# Designing a minibinder against a Pseudomonas GNAT acetyltransferase

The target is a GNAT family acetyltransferase from Pseudomonas.

Target sequence: MSIAQHLKVSPLGNLDSLMESLRAEGLPYADLHEPERHFFAFHQDDQPVGYVGVEGSTADRLLRSFLIFPSHRGGGLGSEALKSVEALLVGHGVKSLHLLTNTAAPFFERHGFEHRDRAAAPSAIQGTLEFRSLCPATASYMTKRIA

Starting binder sequence: SRNLTEEDREFIEEMVEQQAAHMPGLREILEEALEFFRENLSSPTLRHLRRVAREMSEDKRREFYRDLAEQQRPGFERIMEALERAR

Computed backbone of the complex, before any changes:
């Protein structure tokens, strides 16, 4: 069985609901309309279950704004969502994903992400607003080669 | 810096003045947020934030402006979290 049969990923046009969710989760939301940001919604059985964002234009992309709505957590949807987005990004030529997280490091570790020093991040990733300002300095940098 | 419209500048100034008038000890932090907006955010982004703010009640808009300012000061957020955990 393919995970894609149970979870649909689609581009997000209107960002208002995304911003509300990010505010509620304490995630960065001030820069959603800046260039090179692409956001997606996840649906299960036509029900919205979460969001993800991808930032950048090189083979290295920042994974951001990744969340499953509280009412849908605990059932493995986070794992399905991450696998779906990685497959999409491999199809677009992405080689590595990068992220900052305070609270979800164990989840990303289980999915092959590794901790790295922020100074080791590619310059395009270090230049993002999340790295420079929007995320707390306590957030862990993690990265995964996906292709 | 970007070419901000007069509406963009007015929005940023309103955010600073509303919070500073209500919480005078935060003026410097809010002024740094204004500089961050000027240096790093484009007019389309500011237009979106302005639209969202204008759809809020006055009380919710004040809270929104505080939240936005704190997005530009991650050090401030970390300090406040550490103080809360030490209680």
């Amino acid at each position: 069985m393919s995970i894609a049969q149970h979870l649909k990923v689609s581009p997000l046009g209107n960002l208002d609901s995304l911003m509300e969710s990010l505010r509620a989760e304490g995630l960065p939301y001030a820069d959603l309309h800046e260039p090179e940001r692409h956001f997606f919604a996840f649906h299960q059985d036509d029900q919205p279950v979460g969001y993800v964002g991808v930032e950048g234009s090189t083979a290295d992309r920042l994974l951001r704004s990744f969340l499953i709505f509280p009412s849908h957590r605990g059932g493995g949807l986070g794992s399905e969502a991450l696998k779906s987005v990685e497959a999409l990004l491999v199809g677009h030529g992405v080689k590595s994903l990068h992220l900052l997280t305070n609270t979800a490091a164990p989840f990303f570790e289980r999915h092959g992400f590794e901790h790295r020093d922020r100074a080791a991040a590619p310059s395009a990733i270090q230049g993002t607003l999340e790295f420079r300002s929007l995320c707390p300095a306590t957030a862990s940098y993690m990265t995964k080669r996906i292709a | 810096s970007r070419n901000l419209t007069e509406e963009d500048r007015e929005f940023i100034e309103e955010m600073v003045e509303q919070q500073a008038a209500h919480m005078p000890g935060l003026r410097e932090i809010l002024e740094e947020a204004l500089e961050f907006f000027r240096e790093n955010l484009s007019s389309p982004t500011l237009r979106h934030l302005r639209r969202v703010a204008r759809e809020m009640s006055e009380d919710k808009r004040r809270e929104f402006y505080r939240d936005l300012a704190e997005q530009q000061r991650p050090g401030f957020e970390r300090i406040m979290e550490a103080l809360e955990r030490a209680r």

Every structure here is modeled, and every binding outcome is a prediction drawn from those models, not a measurement.

## Variant 1: F36Q/N40F

The double mutation F36Q/N40F, in helix 2 of the binder, is predicted to weaken binding greatly. In the starting design, F36 rests against target L129 and S133, while N40 touches target L129 and hydrogen-bonds to target R132. The variant has no reliable bound arrangement. Losing either the aromatic ring at 36 or the amide at 40 could be responsible. The starting design remains the current lead.

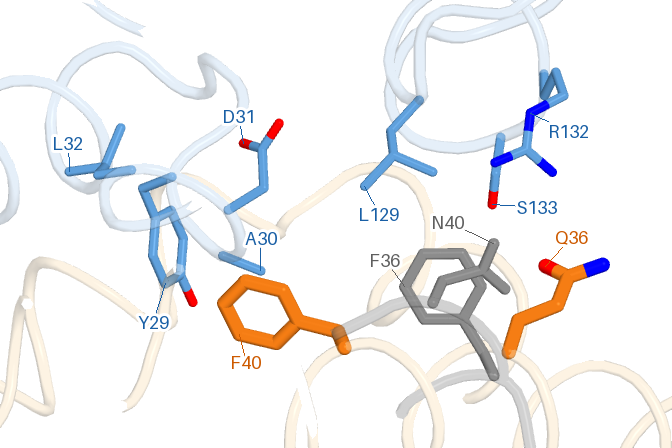
F36Q/N40F laid onto the earlier design's pose near target L129, R132 and S133, with old side chains in gray, new ones in orange and target residues in blue. Dashes in these pictures mark polar contacts in a single prediction; the text counts only contacts that most of the models share.

## Variant 2: L41P/Q71N

L41P/Q71N changes the loop after helix 2 together with helix 4, and the predicted effect is strongly negative. In the current lead, L41 lies against target D31 and E34. Binder Q71 contacts target P28 and Y29 and hydrogen-bonds to the Y29 backbone.

The variant cannot be placed with confidence. Proline may distort the loop, and the shorter asparagine may not reach the target backbone, but the two effects cannot be separated.

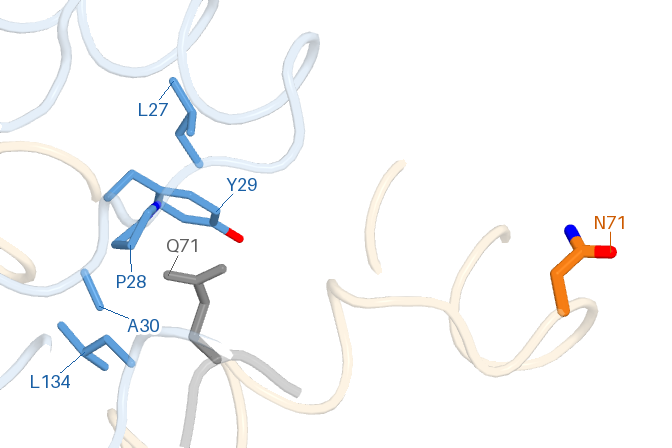
Q71N laid onto the earlier design's pose, beside target L27, P28, Y29 and A30.

## Variant 3: F64Q

F64Q, in helix 4, is predicted to be highly damaging. The original ring nestles against target M19, R23 and Y29, whereas the glutamine variant has no dependable pose. Methionine, tyrosine and the hydrocarbon stem of arginine offer a largely nonpolar surface, which a polar amide probably covers poorly.

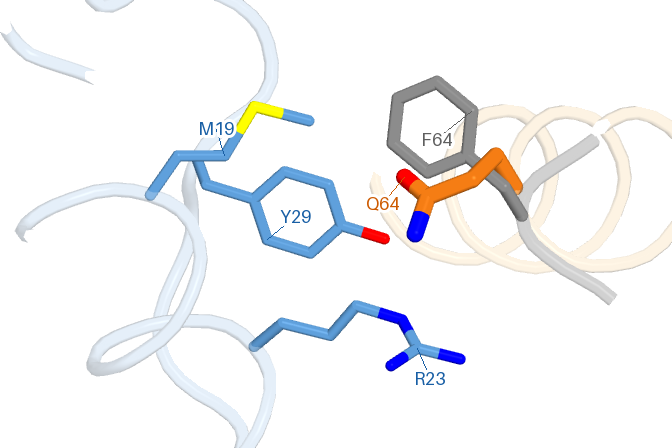
F64Q with target M19, R23 and Y29.

## Variant 4: N40R

With N40R in helix 2, the binder underperforms in silico. The asparagine touches target L129 and hydrogen-bonds to target R132, while the variant's contacts are uncertain. A plausible reading is that arginine, being long, positive and a poor hydrogen-bond acceptor, makes an awkward neighbor for another arginine.

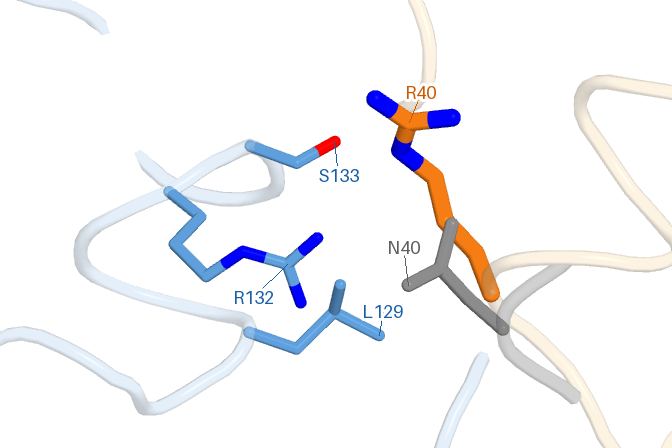
N40R beside target L129, R132 and S133.

## Variant 5: L41R

The loop mutation L41R is predicted to diminish binding sharply. Because the leucine sits against target D31 and E34, a positive charge might look attractive, yet no convincing complex emerges. The position may depend on nonpolar packing more than on charge pairing: nearby acids do not guarantee a useful salt bridge.

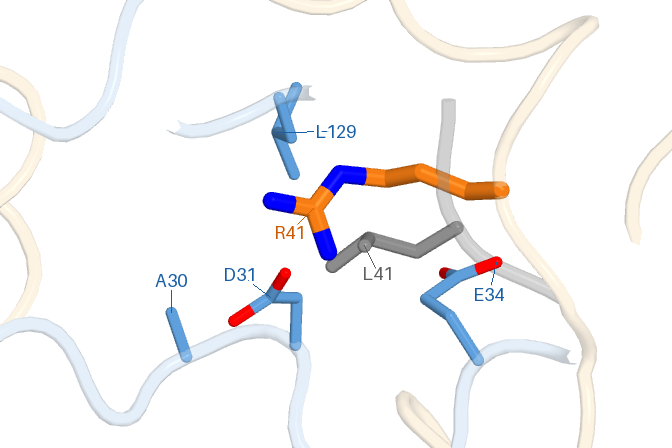
L41R near target A30, D31, E34 and L129.

## Variant 6: H48Y

H48Y, in helix 3, is predicted to strengthen binding. The histidine hydrogen-bonds to target D16 and H33 and lies against target M19 and H33. Tyrosine keeps the packing and the bond to D16 but gives up the bond to H33. Elsewhere, binder R73 gains a contact with target L134.

The larger ring may cover this patch better while still offering a polar group, although the contacts alone do not establish that. This variant becomes the current lead.

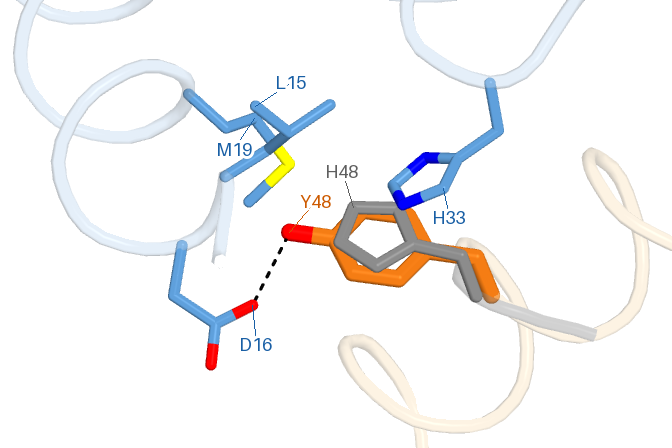
H48Y among target L15, D16, M19 and H33.

## Variant 7: F37V/N40Y

For F37V/N40Y, both in helix 2, the predicted effect is strongly negative. In the current lead, F37 only grazes target A30, while N40 engages target L129 and R132. The variant's pose is unreliable.

Phenylalanine, arginine and tyrosine at 40 have each appeared in a losing variant, suggesting that a compact polar residue suits the site. F37V may also contribute, perhaps by disturbing the binder's own fold.

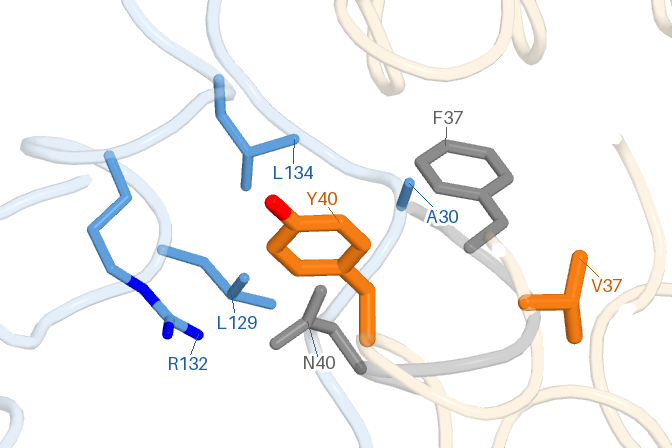
F37V/N40Y with target A30, L129, R132 and L134.

## Variant 8: L41F

L41F, in the loop, is predicted to be tolerated, with essentially no change in binding. The ring keeps leucine's contact with target D31 and trades target E34 for A30 and L129. New hydrogen bonds join the backbone of binder L68 to target Y29, and binder Q71 to the target backbone at L27 and A30.

Meanwhile, binder F36 stops packing against target L129, Q71 stops packing against target A30, and binder R73 loses a backbone-to-backbone bond with target S133. Gains and losses appear to cancel, and the current lead keeps L41.

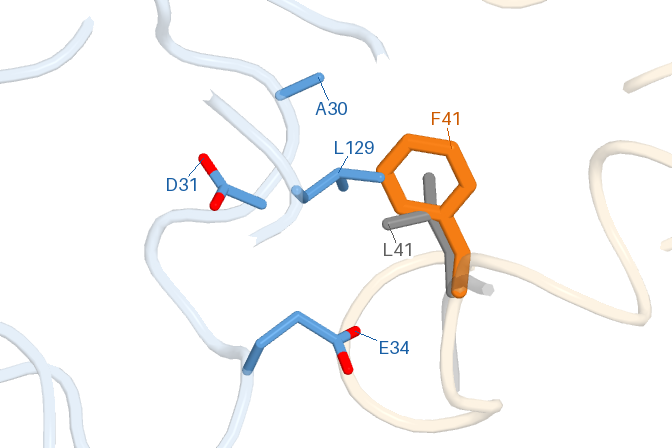
L41F beside target A30, D31, E34 and L129.

## Variant 9: F64V

Introducing F64V into helix 4 is predicted to weaken binding. In the current lead, the ring contacts target R23 and Y29; valine reaches only target M19. Binder D67 loses its salt bridge to target R23, which instead pairs with binder E63 and lies near the like-charged binder K60.

Binder L68 also loses its packing with target Y29, and binder T45 its bond to the target E34 backbone, though binder L49 picks up target A30. Nonpolar character alone seems insufficient at 64: the ring's size and shape probably matter too.

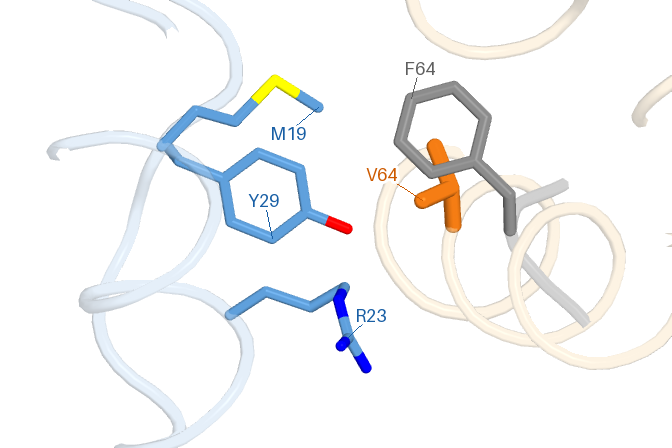
F64V with target M19, R23 and Y29.

## Variant 10: L41F/Q72L

L41F/Q72L combines the loop mutation with one in helix 4, and it outperforms the current lead in silico. F41 again meets target A30, D31 and L129, with the same surrounding gains and losses as in variant 8. At 72, glutamine skims target S133, whereas leucine lightly brushes target A30 and L134.

Since L41F alone is neutral, the improvement points to Q72L, at least alongside F41. Such light contacts explain little, but leucine may suit these nonpolar neighbors or stabilize its helix. Both mutations join H48Y in the current lead.

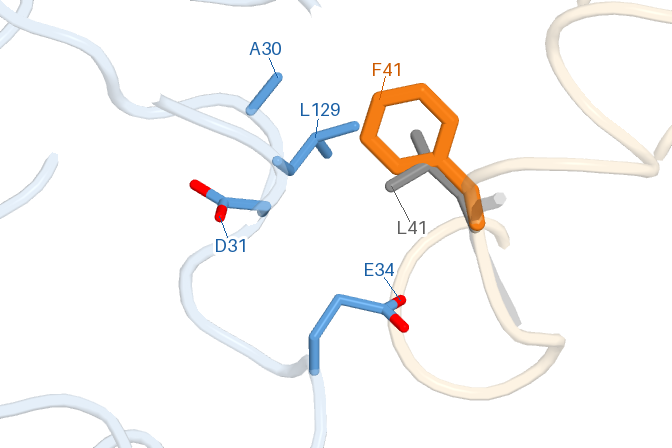
The L41F mutation of L41F/Q72L, with target A30, D31, E34 and L129.

## Variant 11: D67L

D67L, in helix 4, is predicted to be severely damaging. The aspartate forms a salt bridge with target R23, and its backbone hydrogen-bonds to target Y29. Leucine retains only a glancing contact with Y29. Packing is also lost between binder L68 and target Y29, and between binder F36 and target S133. The charge pair probably helps hold helix 4 in position.

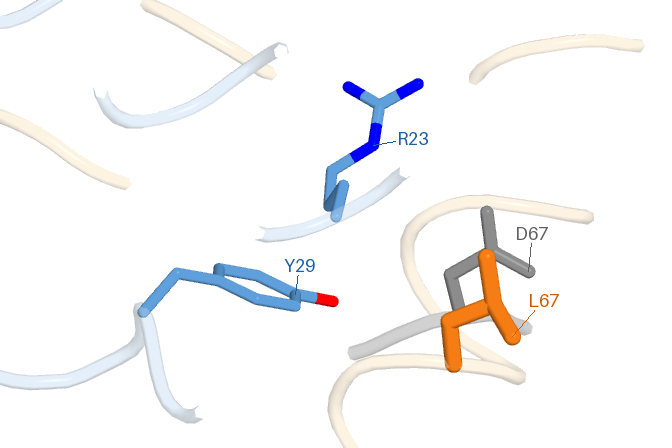
D67L next to target R23 and Y29.

## Variant 12: S1N

At the binder's N-terminus, S1N has a neutral predicted effect. Neither serine nor asparagine makes lasting contact with the target, which fits the lack of change. The mutation is not carried forward.

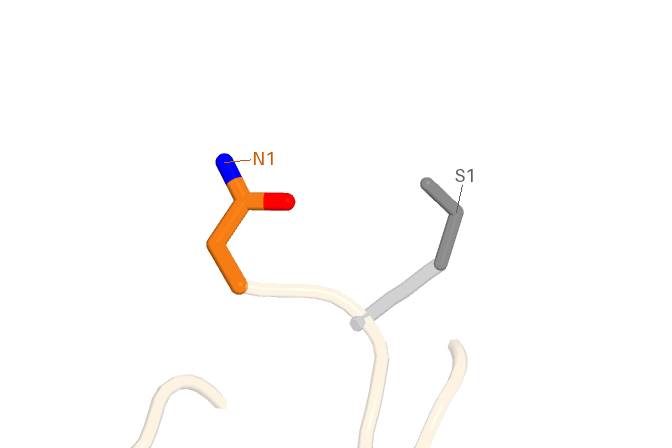
S1N, with the old binder laid onto the new pose and no target residue close enough to draw.

## Variant 13: T45A/L68W

T45A/L68W alters helices 3 and 4 and underperforms by a wide margin in silico. In the current lead, T45 hydrogen-bonds to both the side chain and backbone of target E34. Binder L68 leans on target Y29 and bonds to it through its own backbone.

No trustworthy pose is found for the variant. Alanine removes the bonding hydroxyl and tryptophan may crowd Y29; either or both could explain the result.

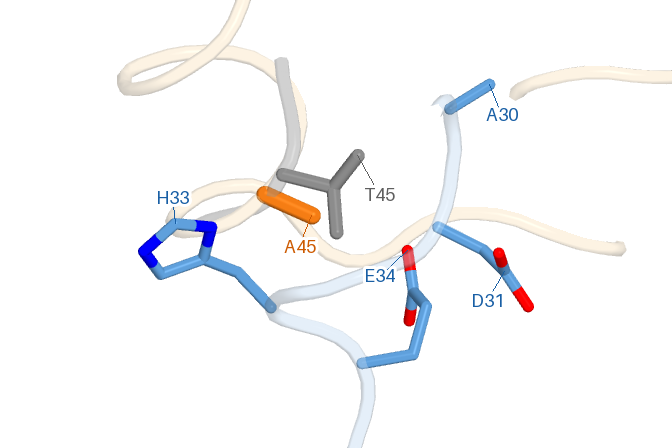
T45A near target A30, D31, H33 and E34.

## Variant 14: M23I/P74N

Together, M23I in a binder loop and P74N in helix 4 are predicted to diminish binding. Binder position 23 has no persistent target contact before or after. At 74, proline touches target P136, whereas asparagine shifts to target S133, which also gains a hydrogen bond from the backbone of binder G75.

The new bond evidently does not ensure an improvement. Proline's packing or rigidity may matter, but an effect of M23I on the fold cannot be excluded.

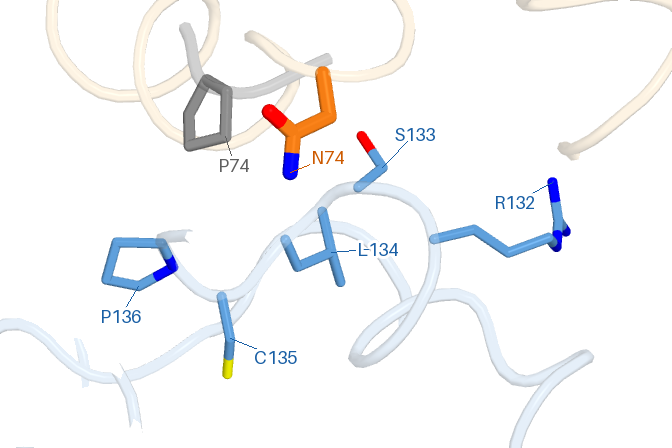
P74N alongside target R132, S133, L134, C135 and P136.

## Variant 15: L72E

The predicted effect of L72E, in helix 4, is strongly negative. Like leucine, glutamate only brushes target A30 and L134, and it also grazes target S133. Binder P74 gains contact with S133, while binder Q71 loses its hydrogen bond to the target A30 backbone.

With F41 present, the predicted order at 72 is leucine, then glutamine, then glutamate. This suggests a cost for placing polarity, and especially negative charge, in a partly sheltered spot.

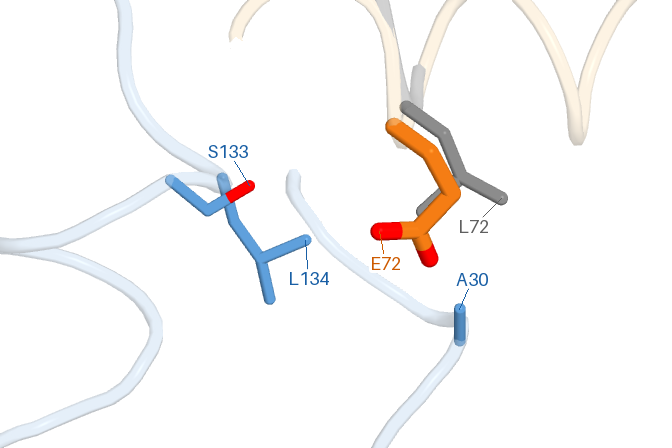
L72E with target A30, S133 and L134.

## Variant 16: D67Y/L68F

D67Y/L68F puts adjacent aromatic residues into helix 4 and is predicted to weaken binding greatly. In the current lead, D67 pairs with target R23, and both positions engage target Y29. The variant's placement is too uncertain to assign contacts. Losing the acid could be enough, judging by D67L, so the effect of L68F remains unresolved.

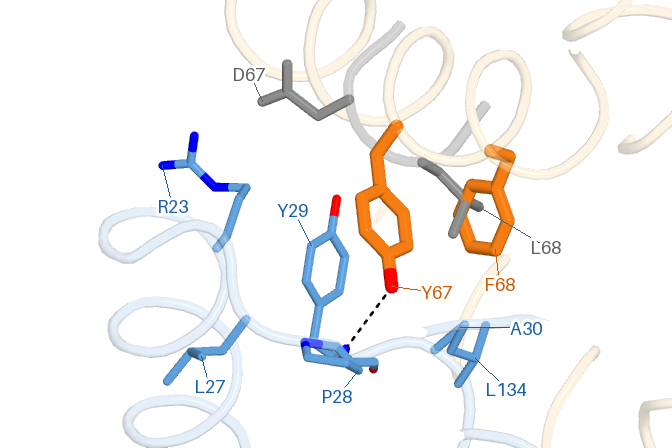
D67Y/L68F near target R23, L27, P28, Y29 and A30.

## Variant 17: D67W

With D67W in helix 4, binding is predicted to diminish sharply. Tryptophan cannot replace the salt bridge to target R23, and the variant finds no well-defined position on the target. Aliphatic and aromatic replacements both fare badly, which supports a need for aspartate's charge, its small size, or both. The current lead is unchanged.

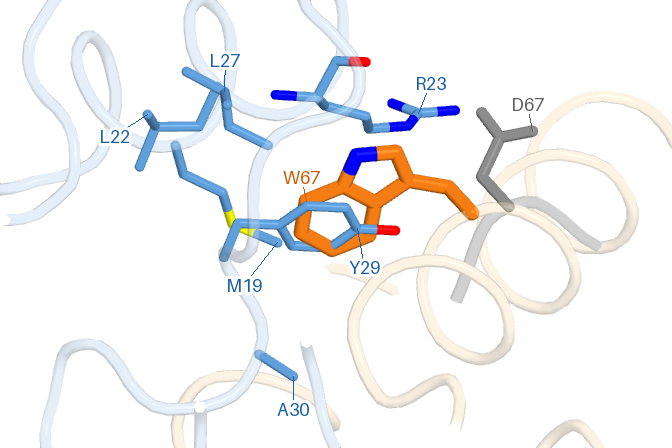
D67W laid onto the earlier design's pose, among target M19, L22, R23 and Y29.

## What the target wants from a binder

The best design overall is variant 10, carrying L41F/H48Y/Q72L. It far outperforms the starting design in silico, and its interface is modeled with confidence.

Final binder sequence: SRNLTEEDREFIEEMVEQQAAHMPGLREILEEALEFFRENFSSPTLRYLRRVAREMSEDKRREFYRDLAEQLRPGFERIMEALERAR

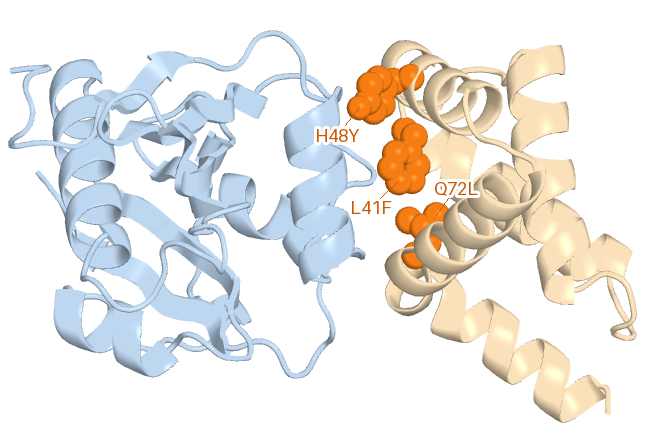
The whole final complex, with the target in pale blue, the binder in pale orange and side chains that differ from the start as orange spheres.

On binder helix 4, the predictions favor an aromatic ring at 64 against target M19 and R23, and an aspartate at 67 to pair with R23. Single mutations support both choices, as well as the preference for nonpolar leucine at 72. Binder L68 lies against target Y29, binder Q71 bonds to the target backbone at L27, Y29 and A30, and binder P74 meets target P136. These look worth keeping, though they are altered only in double mutants.

On helix 3, the predictions favor tyrosine over histidine at 48, where it covers target M19 and H33 and bonds to target D16. Binder R51 forms a salt bridge with D16, and binder V52 touches M19, but neither is varied. The small hydroxyl-bearing binder residues S42 and T45 hold target E34 in the model. Just before them, compact polar N40 suits target R132, position 41 accepts leucine or phenylalanine, and F36 rests on target S133.

The predictions disfavor arginine at binder positions 40 and 41, glutamine or valine at 64, bulky uncharged residues at 67, and glutamate at 72. Paired mutations also cast doubt on aromatics at 40 and 68 and on proline at 41. Overall, they favor keeping the salt bridges and the hydrogen bonds to the target backbone while refining the nonpolar surface around them.